Target, the alanine and proline rich membrane protein of the Mycobacterium simiae complex: MGLLAVATSSRQVFDAGSRYLSTKLAEQPATPPDLAAAIQKLANIYQQLAIDYLAEAPDSETNPLIRAGTDAHTTIEGLCK

Starting nanobody, numbered sequentially along the chain: QVQLQESGGGLVQPGGSLRLSCSASGSDFVIISMGWYRQALGKQRELVANIRNSGSTNYIDSVKGRFTISRDNAKNMVYLQMNSLKPEDTAVYFCNALAVDFGPLFALGTYWGQGTQVTVSS

Backbone model:
Amino acid sequence: MGLLAVATSSRQVFDAGSRYLSTKLAEQPATPPDLAAAIQKLANIYQQLAIDYLAEAPDSETNPLIRAGTDAHTTIEGLCK
Amino acid sequence: QVQLQESGGGLVQPGGSLRLSCSASGSDFVIISMGWYRQALGKQRELVANIRNSGSTNYIDSVKGRFTISRDNAKNMVYLQMNSLKPEDTAVYFCNALAVDFGPLFALGTYWGQGTQVTVSS
Repeated sequence: MGLLAVATSSRQVFDAGSRYLSTKLAEQPATPPDLAAAIQKLANIYQQLAIDYLAEAPDSETNPLIRAGTDAHTTIEGLCK
Repeated sequence: QVQLQESGGGLVQPGGSLRLSCSASGSDFVIISMGWYRQALGKQRELVANIRNSGSTNYIDSVKGRFTISRDNAKNMVYLQMNSLKPEDTAVYFCNALAVDFGPLFALGTYWGQGTQVTVSS
């Protein structure tokens, strides 16, 4: 299911993503500093997106965060290779 | 990974109607929003309409009152009902989705279909 707000809200998805990333960092203290910083940045972006979608913020506010999130994910992929 | 497939484009006279459909497929993803963009010949791609998980919709001014975006939860489909079509609506229409892929680290991504041509002409 999970197709529209009825099944899973965007706030819930981004909250879950942020918590998942934070937990992974805490479980892996040997994570290289560059990678750890990139993961923390993505977790912070997801927290802000959760707030924005809960508040029904306009696309003018969410679009820059979405762009930052996709960029951060690309950075993480490059560091994990 | 999310794959999008559009359908419903075609040739129609001014004042006519078309209904575009887009299906999203793949595994282990959640759609945050889906929408339609269009690109007329020689122009930049522009948003037409967007619908969020919450049901919230957004339209550009030139289509308000004529176009309606909707979703079908059971089918992973988004639709654009286009009424009172004008020659200015002629463009390739692209389905777009913002999604989180649970497979690789809750990856946030944007996805596009290949486009469907809409032509409004006498």

All structures and binding effects here come from computation, and none has been measured.

The first candidate, carrying I32P, P104G and A107P, is compared with the starting nanobody, our first parent. Its predicted binding is far worse. In the parent, I32 in CDR1 nestles against target S10, V13, F14 and Y53, while in CDR3, A107 meets target H73 and P104 has no lasting partner. The candidate cannot be placed reliably on the target. Adding and removing prolines may reshape both loops.

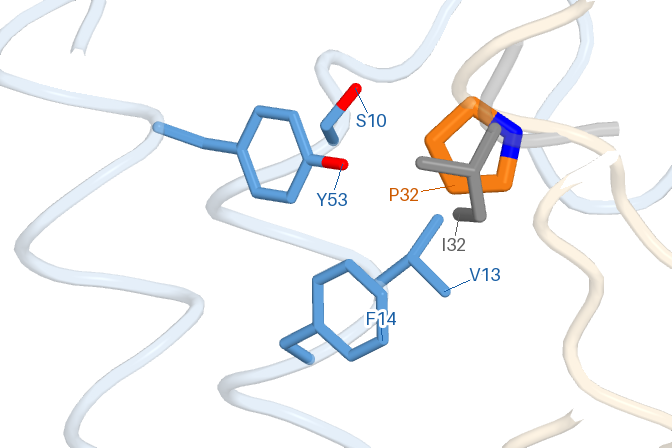
I32P near target S10, V13, F14 and Y53, with the old side chain gray, the new one orange and target residues blue. The close-ups each come from a single predicted structure, whose polar contacts are dashed; the text follows the consensus of the predictions, so the two can differ.

Together, I32L, L105V and F106N appear highly detrimental to predicted binding. The parent's L105 rests on target I76, and its F106 lies across target A16, G17 and Y20. No dependable complex emerges. Small, polar asparagine is plausibly a poor substitute for a ring lying flat on a helix, though the other swaps may contribute.

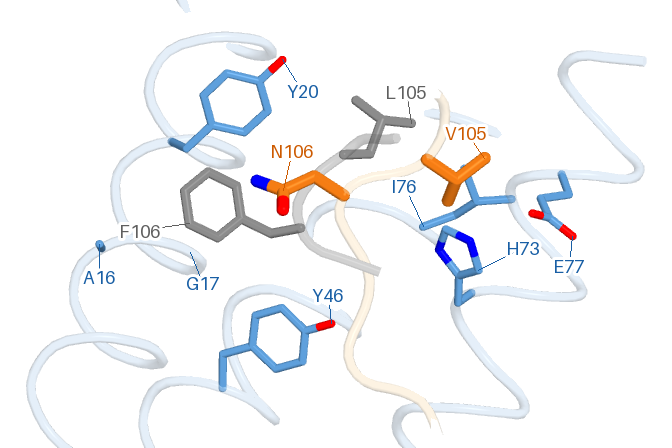
F106N and L105V overlaid on the parent's pose, near target A16, G17, Y20 and I76.

Pairing N53D with L108M makes predicted binding weaker. In CDR2, D53 keeps the hydrogen bond to target S10 and adds one to its backbone. In CDR3, M108 stays among target F14, Y46, I66 and G69, exchanging T70 for L49. These contacts do not readily explain the loss.

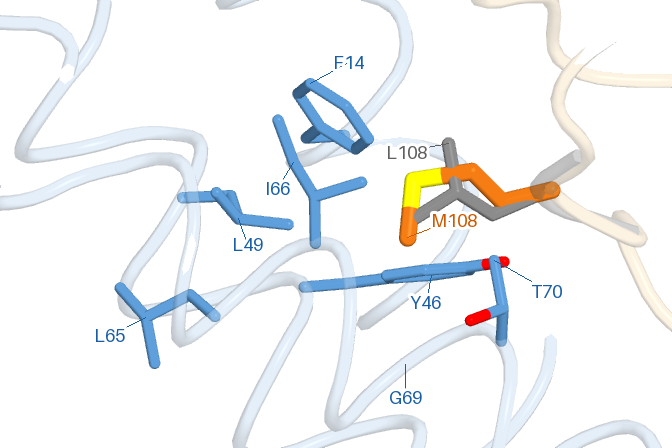
L108M among target F14, Y46, L49, I66, G69 and T70.

The model estimates that V30S, I32E and L105I greatly diminish binding. Binder V30 and I32 had both leaned on target V13, and L105 on target I76, but the candidate's position is now uncertain. Glutamate at 32 would bring a charge into a largely hydrophobic patch, a likely cost.

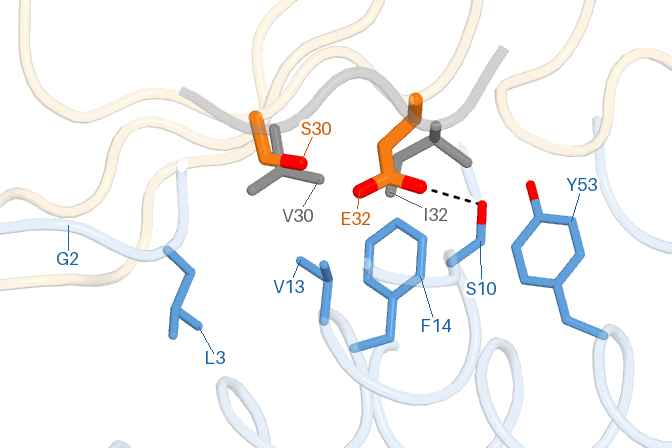
I32E and V30S near target S10, V13, F14 and Y53.

Relative to the parent, a candidate with N53Q, D101E and A107R is predicted to bind better. The longer Q53 keeps the hydrogen bond to target S10, reaches the backbone of T8 and S10, and touches S9. R107 retains target H73 and adds a salt bridge to E77, while position 101 still has no regular partner. Binder L108 gains a backbone hydrogen bond to target H73, and I32 lets go of target V13. The added polar contacts may account for the gain, and this candidate becomes the parent.

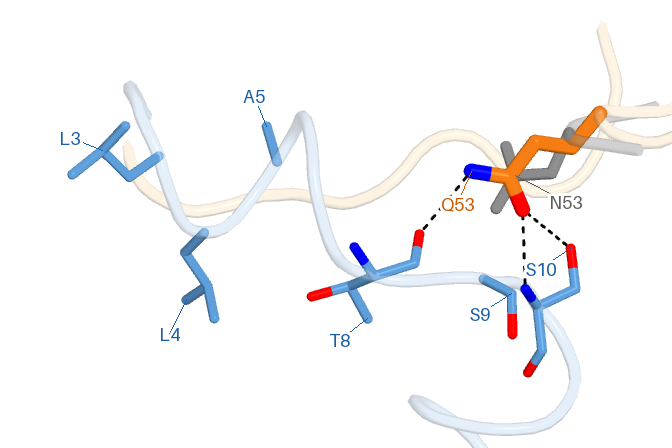
N53Q beside target T8, S9 and S10.

For S27L with R52E, the predicted outcome is a large loss, with no trustworthy binding geometry. Binder S27 has no stable target contact, but R52 forms salt bridges with target E56 and D59, hydrogen-bonds to the A57 backbone and lies against Y53. Reversing its charge probably turns attraction to this acidic patch into repulsion.

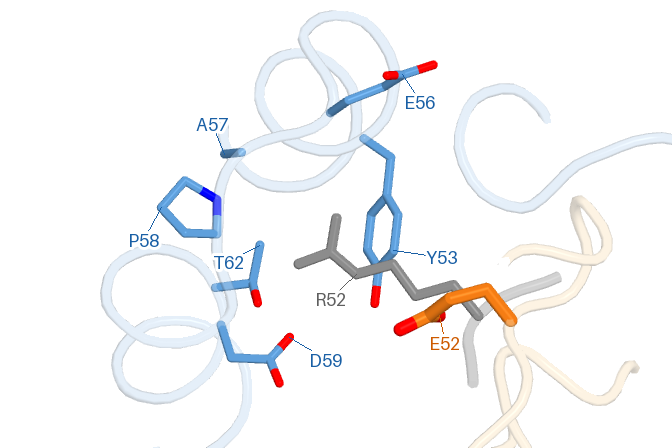
R52E near target Y53, E56, A57 and D59.

Next, V30G with F106L is weighed against the parent. Its computed binding is much worse. G30 loses hold of target V13. L106 keeps target G17 and the backbone hydrogen bond to Y46 but gives up A16 and Y20, and binder L108 loses its own bond to target Y46. Leucine seems to cover this surface less fully than a ring does.

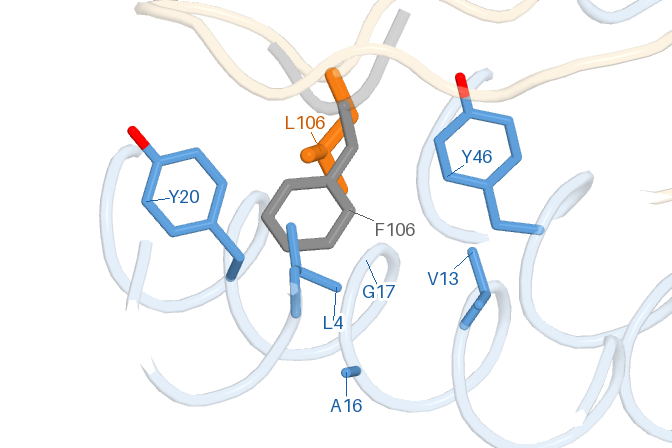
F106L near target A16, G17, Y20 and Y46.

The swaps D28F, R52V and R107Y appear very damaging in the model, which finds no convincing arrangement. Binder D28 had no regular partner, but the arginines paired with target E56, D59 and E77. Neither valine nor tyrosine can replace those salt bridges.

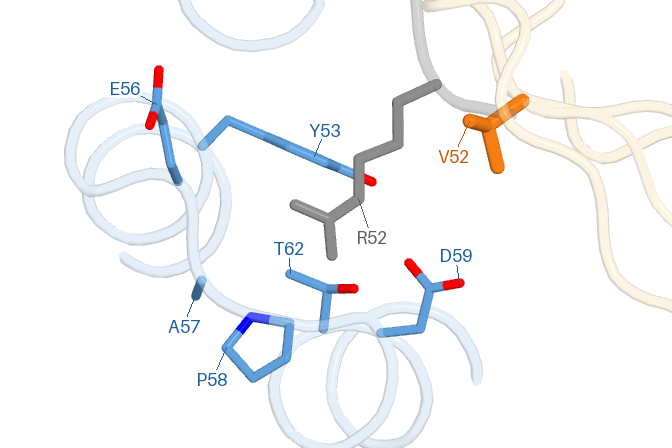
R52V near target Y53, E56, A57 and D59.

Combining R52Q, S56Y and L108I makes modelled binding far weaker. Q52 retains only a hydrogen bond to target D59, and both Y56 and binder S54 end up without their bonds to target E56. I108 stays against target F14, Y46 and I66 and adds T70, but its backbone bonds to Y46 and H73 disappear. Every replacement of binder R52 so far accompanies a large loss, suggesting that its charge and reach matter.

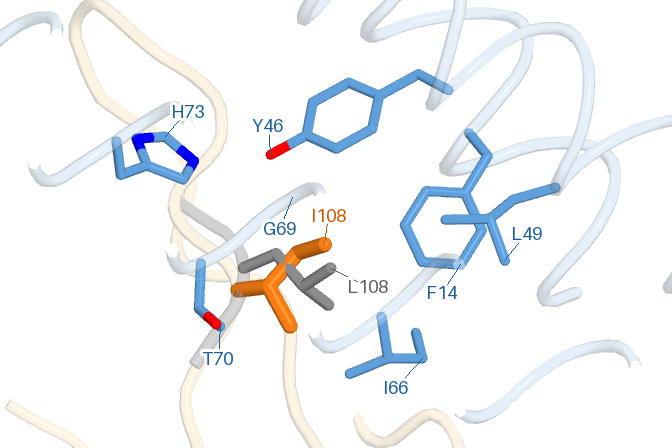
L108I among target F14, Y46, I66, T70 and H73.

The model estimates that V30N with L98A leaves binding about unchanged. N30 still meets target V13, A98 in CDR3 still meets target I66, and binder L108 picks up target G69. Neither site seems to demand its original hydrophobic side chain, but the parent stays.

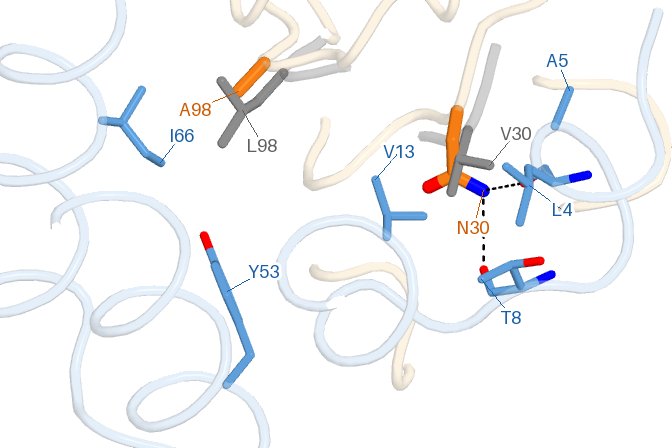
V30N and L98A near target V13 and I66.

Compared with the parent, F102D plus R107G is expected to bind worse. In CDR3, F102 had touched target L4 and V13, whereas D102 contacts L4 and hydrogen-bonds to the G2 backbone. G107 loses the salt bridge to target E77 and only grazes H73 and Y46. Small gains at binder V30, I32 and L105 apparently do not offset the missing side chains.

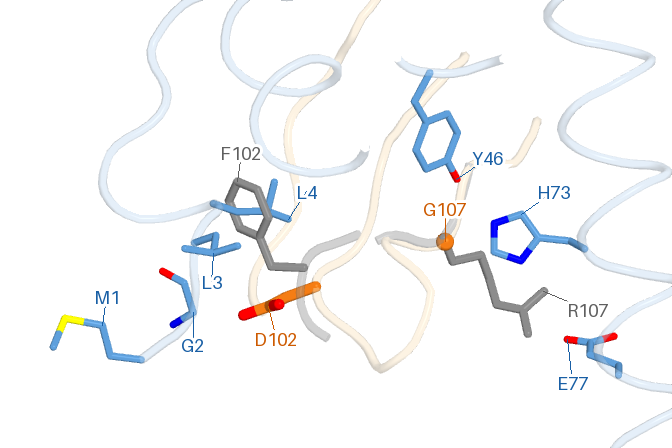
F102D and R107G near target G2, L4, H73 and E77.

With S56F and L108I, the predicted outcome is essentially no change, so the parent is kept. F56 trades a hydrogen bond for side-chain contact with target E56. I108 keeps its hydrophobic neighbours and its bond to target H73, while binder L105 takes over the backbone bond to target Y46. Binder N50 gains a hydrogen bond to target D59 as Q53 loses one to target S10. Isoleucine can thus be tolerated at 108, which casts more suspicion on R52Q in the earlier L108I candidate.

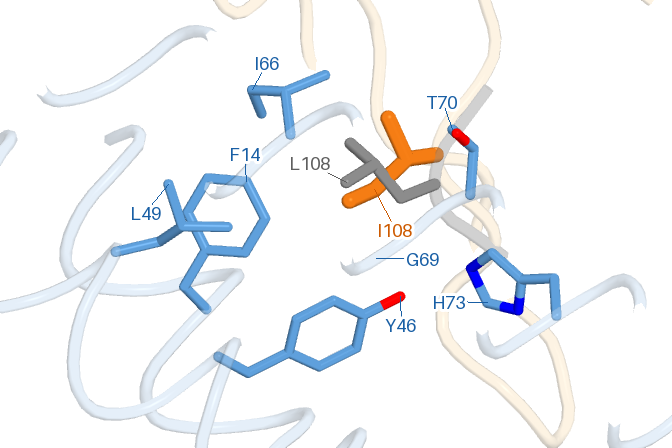
L108I near target F14, Y46, I66, T70 and H73.

A candidate with S54T, S56D and F102Y is assessed next. Its computed binding is roughly equivalent, and the parent stands. The hydrogen bonds from positions 54 and 56 to target E56 vanish, and D56 sets a like charge beside it. Binder R52 loses that salt bridge but keeps target D59 and gains a hydrogen bond to T62. Y102 holds target V13 but not L4. The E56 contacts look more negotiable than R52 itself.

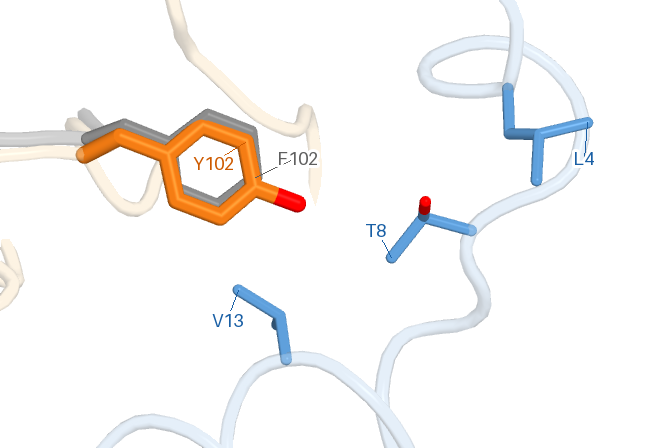
F102Y near target L4, T8 and V13.

The set N50R, N58F and L108R appears strongly detrimental to predicted binding, and its placement is unreliable. The two CDR2 asparagines only brushed target D59, whereas L108 sat among target F14, Y46 and I66. Burying arginine's charge there is a plausible cause.

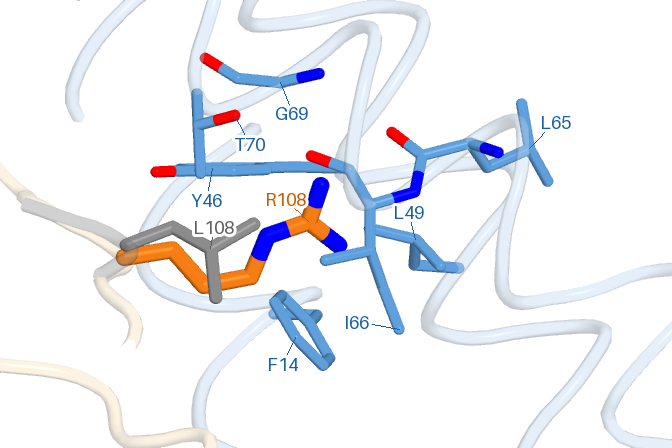
L108R overlaid on the parent's pose, among target F14, Y46 and I66.

Introducing S56R, N58T and T110Y makes predicted binding stronger. R56 hydrogen-bonds to the backbone of target E56, and T58, like the asparagine before it, only skims target D59. In CDR3, Y110 reaches target I66, which threonine did not steadily contact. Extra hydrophobic coverage and a positive charge near the acidic patch could both help. All three swaps pass into the new parent.

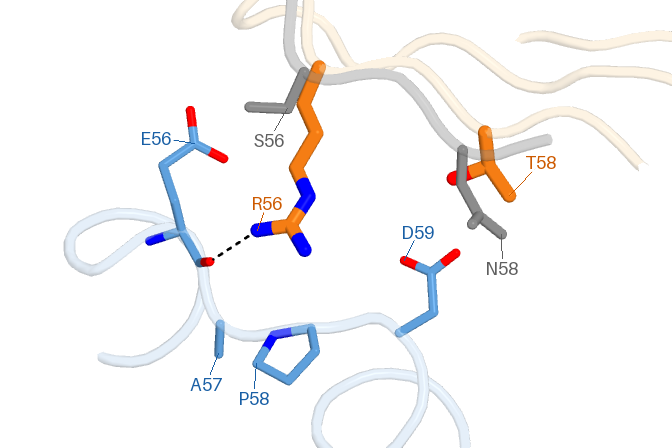
S56R and N58T near target E56, A57, P58 and D59.

By the model's estimate, V30Y with R107Q hardly changes binding, and neither is adopted. Y30 adds hydrogen bonds along the backbone of target T8, S9 and S10, but binder Q53 loses its contacts with S9 and S10, so one residue seems to displace the other. Q107 keeps target H73 and replaces the E77 salt bridge with a hydrogen bond. Binder P104 gains a backbone bond to target Y20.

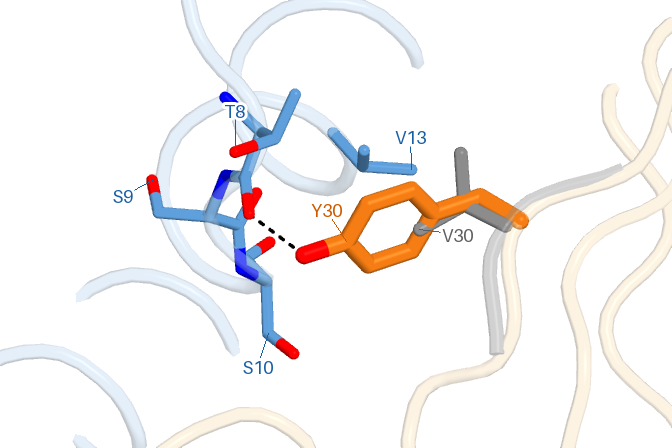
V30Y beside target T8, S9, S10 and V13.

Against the parent, a candidate with S54N, P104I and L108Y is predicted to bind far worse. N54 loses the hydrogen bond to target E56, binder R52 loses its salt bridge there, and I104 gives up proline's faint contact with target Y20 and L21. Y108 hydrogen-bonds to the backbone of target I66, G69 and T70, but leucine's backbone bonds to Y46 and H73 are gone. Since E56 contacts were shed earlier without predicted harm, a distorted CDR3 is the likelier explanation.

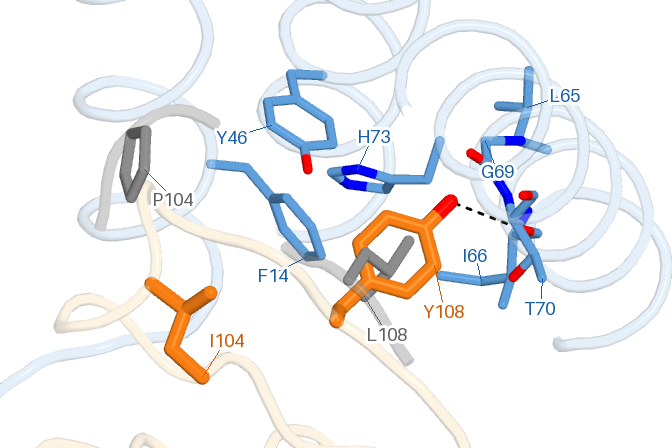
L108Y and P104I, with target F14, Y46, I66, G69, T70 and H73.

For G103S with R107H, the predicted outcome is an improvement, and both swaps are kept. S103 gives up glycine's faint contact with target Y20, and H107 stays against target H73 without the E77 salt bridge. Nearby, binder L105 gains target L21, F106 gains a backbone hydrogen bond to target H73, and L108 gains target T70. Better seating of CDR3 may outweigh the lost charge pair.

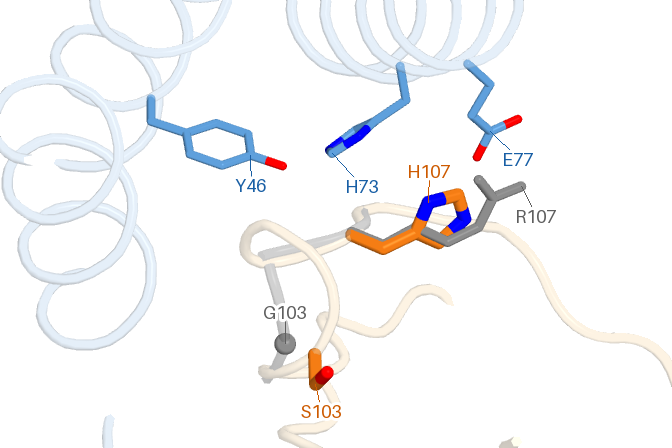
R107H and G103S near target Y46, H73 and E77.

This candidate is the best overall, with a confidently modelled interface and far better predicted binding than the start. It carries N53Q, S56R, N58T, D101E, G103S, A107H and T110Y.

Final sequence: QVQLQESGGGLVQPGGSLRLSCSASGSDFVIISMGWYRQALGKQRELVANIRQSGRTTYIDSVKGRFTISRDNAKNMVYLQMNSLKPEDTAVYFCNALAVEFSPLFHLGYYWGQGTQVTVSS

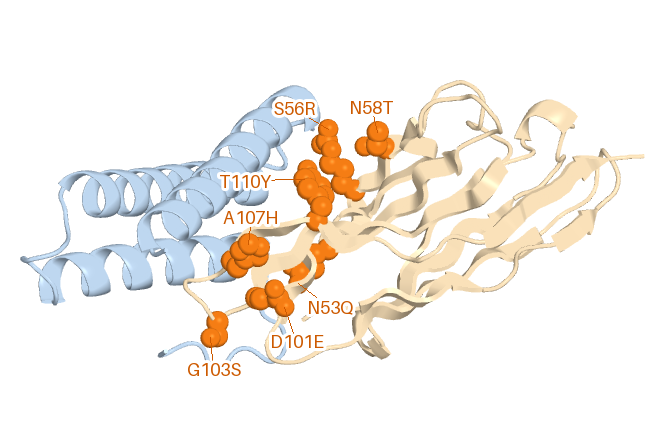
The final complex, with the target pale blue, the binder pale orange and side chains that differ from the start as orange spheres.

For this target, the predictions favor a hydrophobic CDR3 laid across the helices, supported by a polar CDR2. They favor phenylalanine at binder 106 over target A16, G17 and Y20, and leucine or isoleucine at 108 against target F14, Y46 and I66, with the loop's backbone bonded to Y46 and H73. They also favor keeping I32 against target F14 and Y53, and R52 facing target E56 and D59. Binder 107 appears to need a side chain that rests on target H73, with the E77 salt bridge optional. Glutamine at 53, arginine at 56 and tyrosine at 110 belong to improved candidates, while 30 and 98 look tolerant.

The predictions disfavor replacing R52, shrinking F106, putting charge at 32 or 108, placing tyrosine at 108, and adding or removing prolines in the binding loops. Because every candidate combines swaps, these preferences for single positions remain inferences.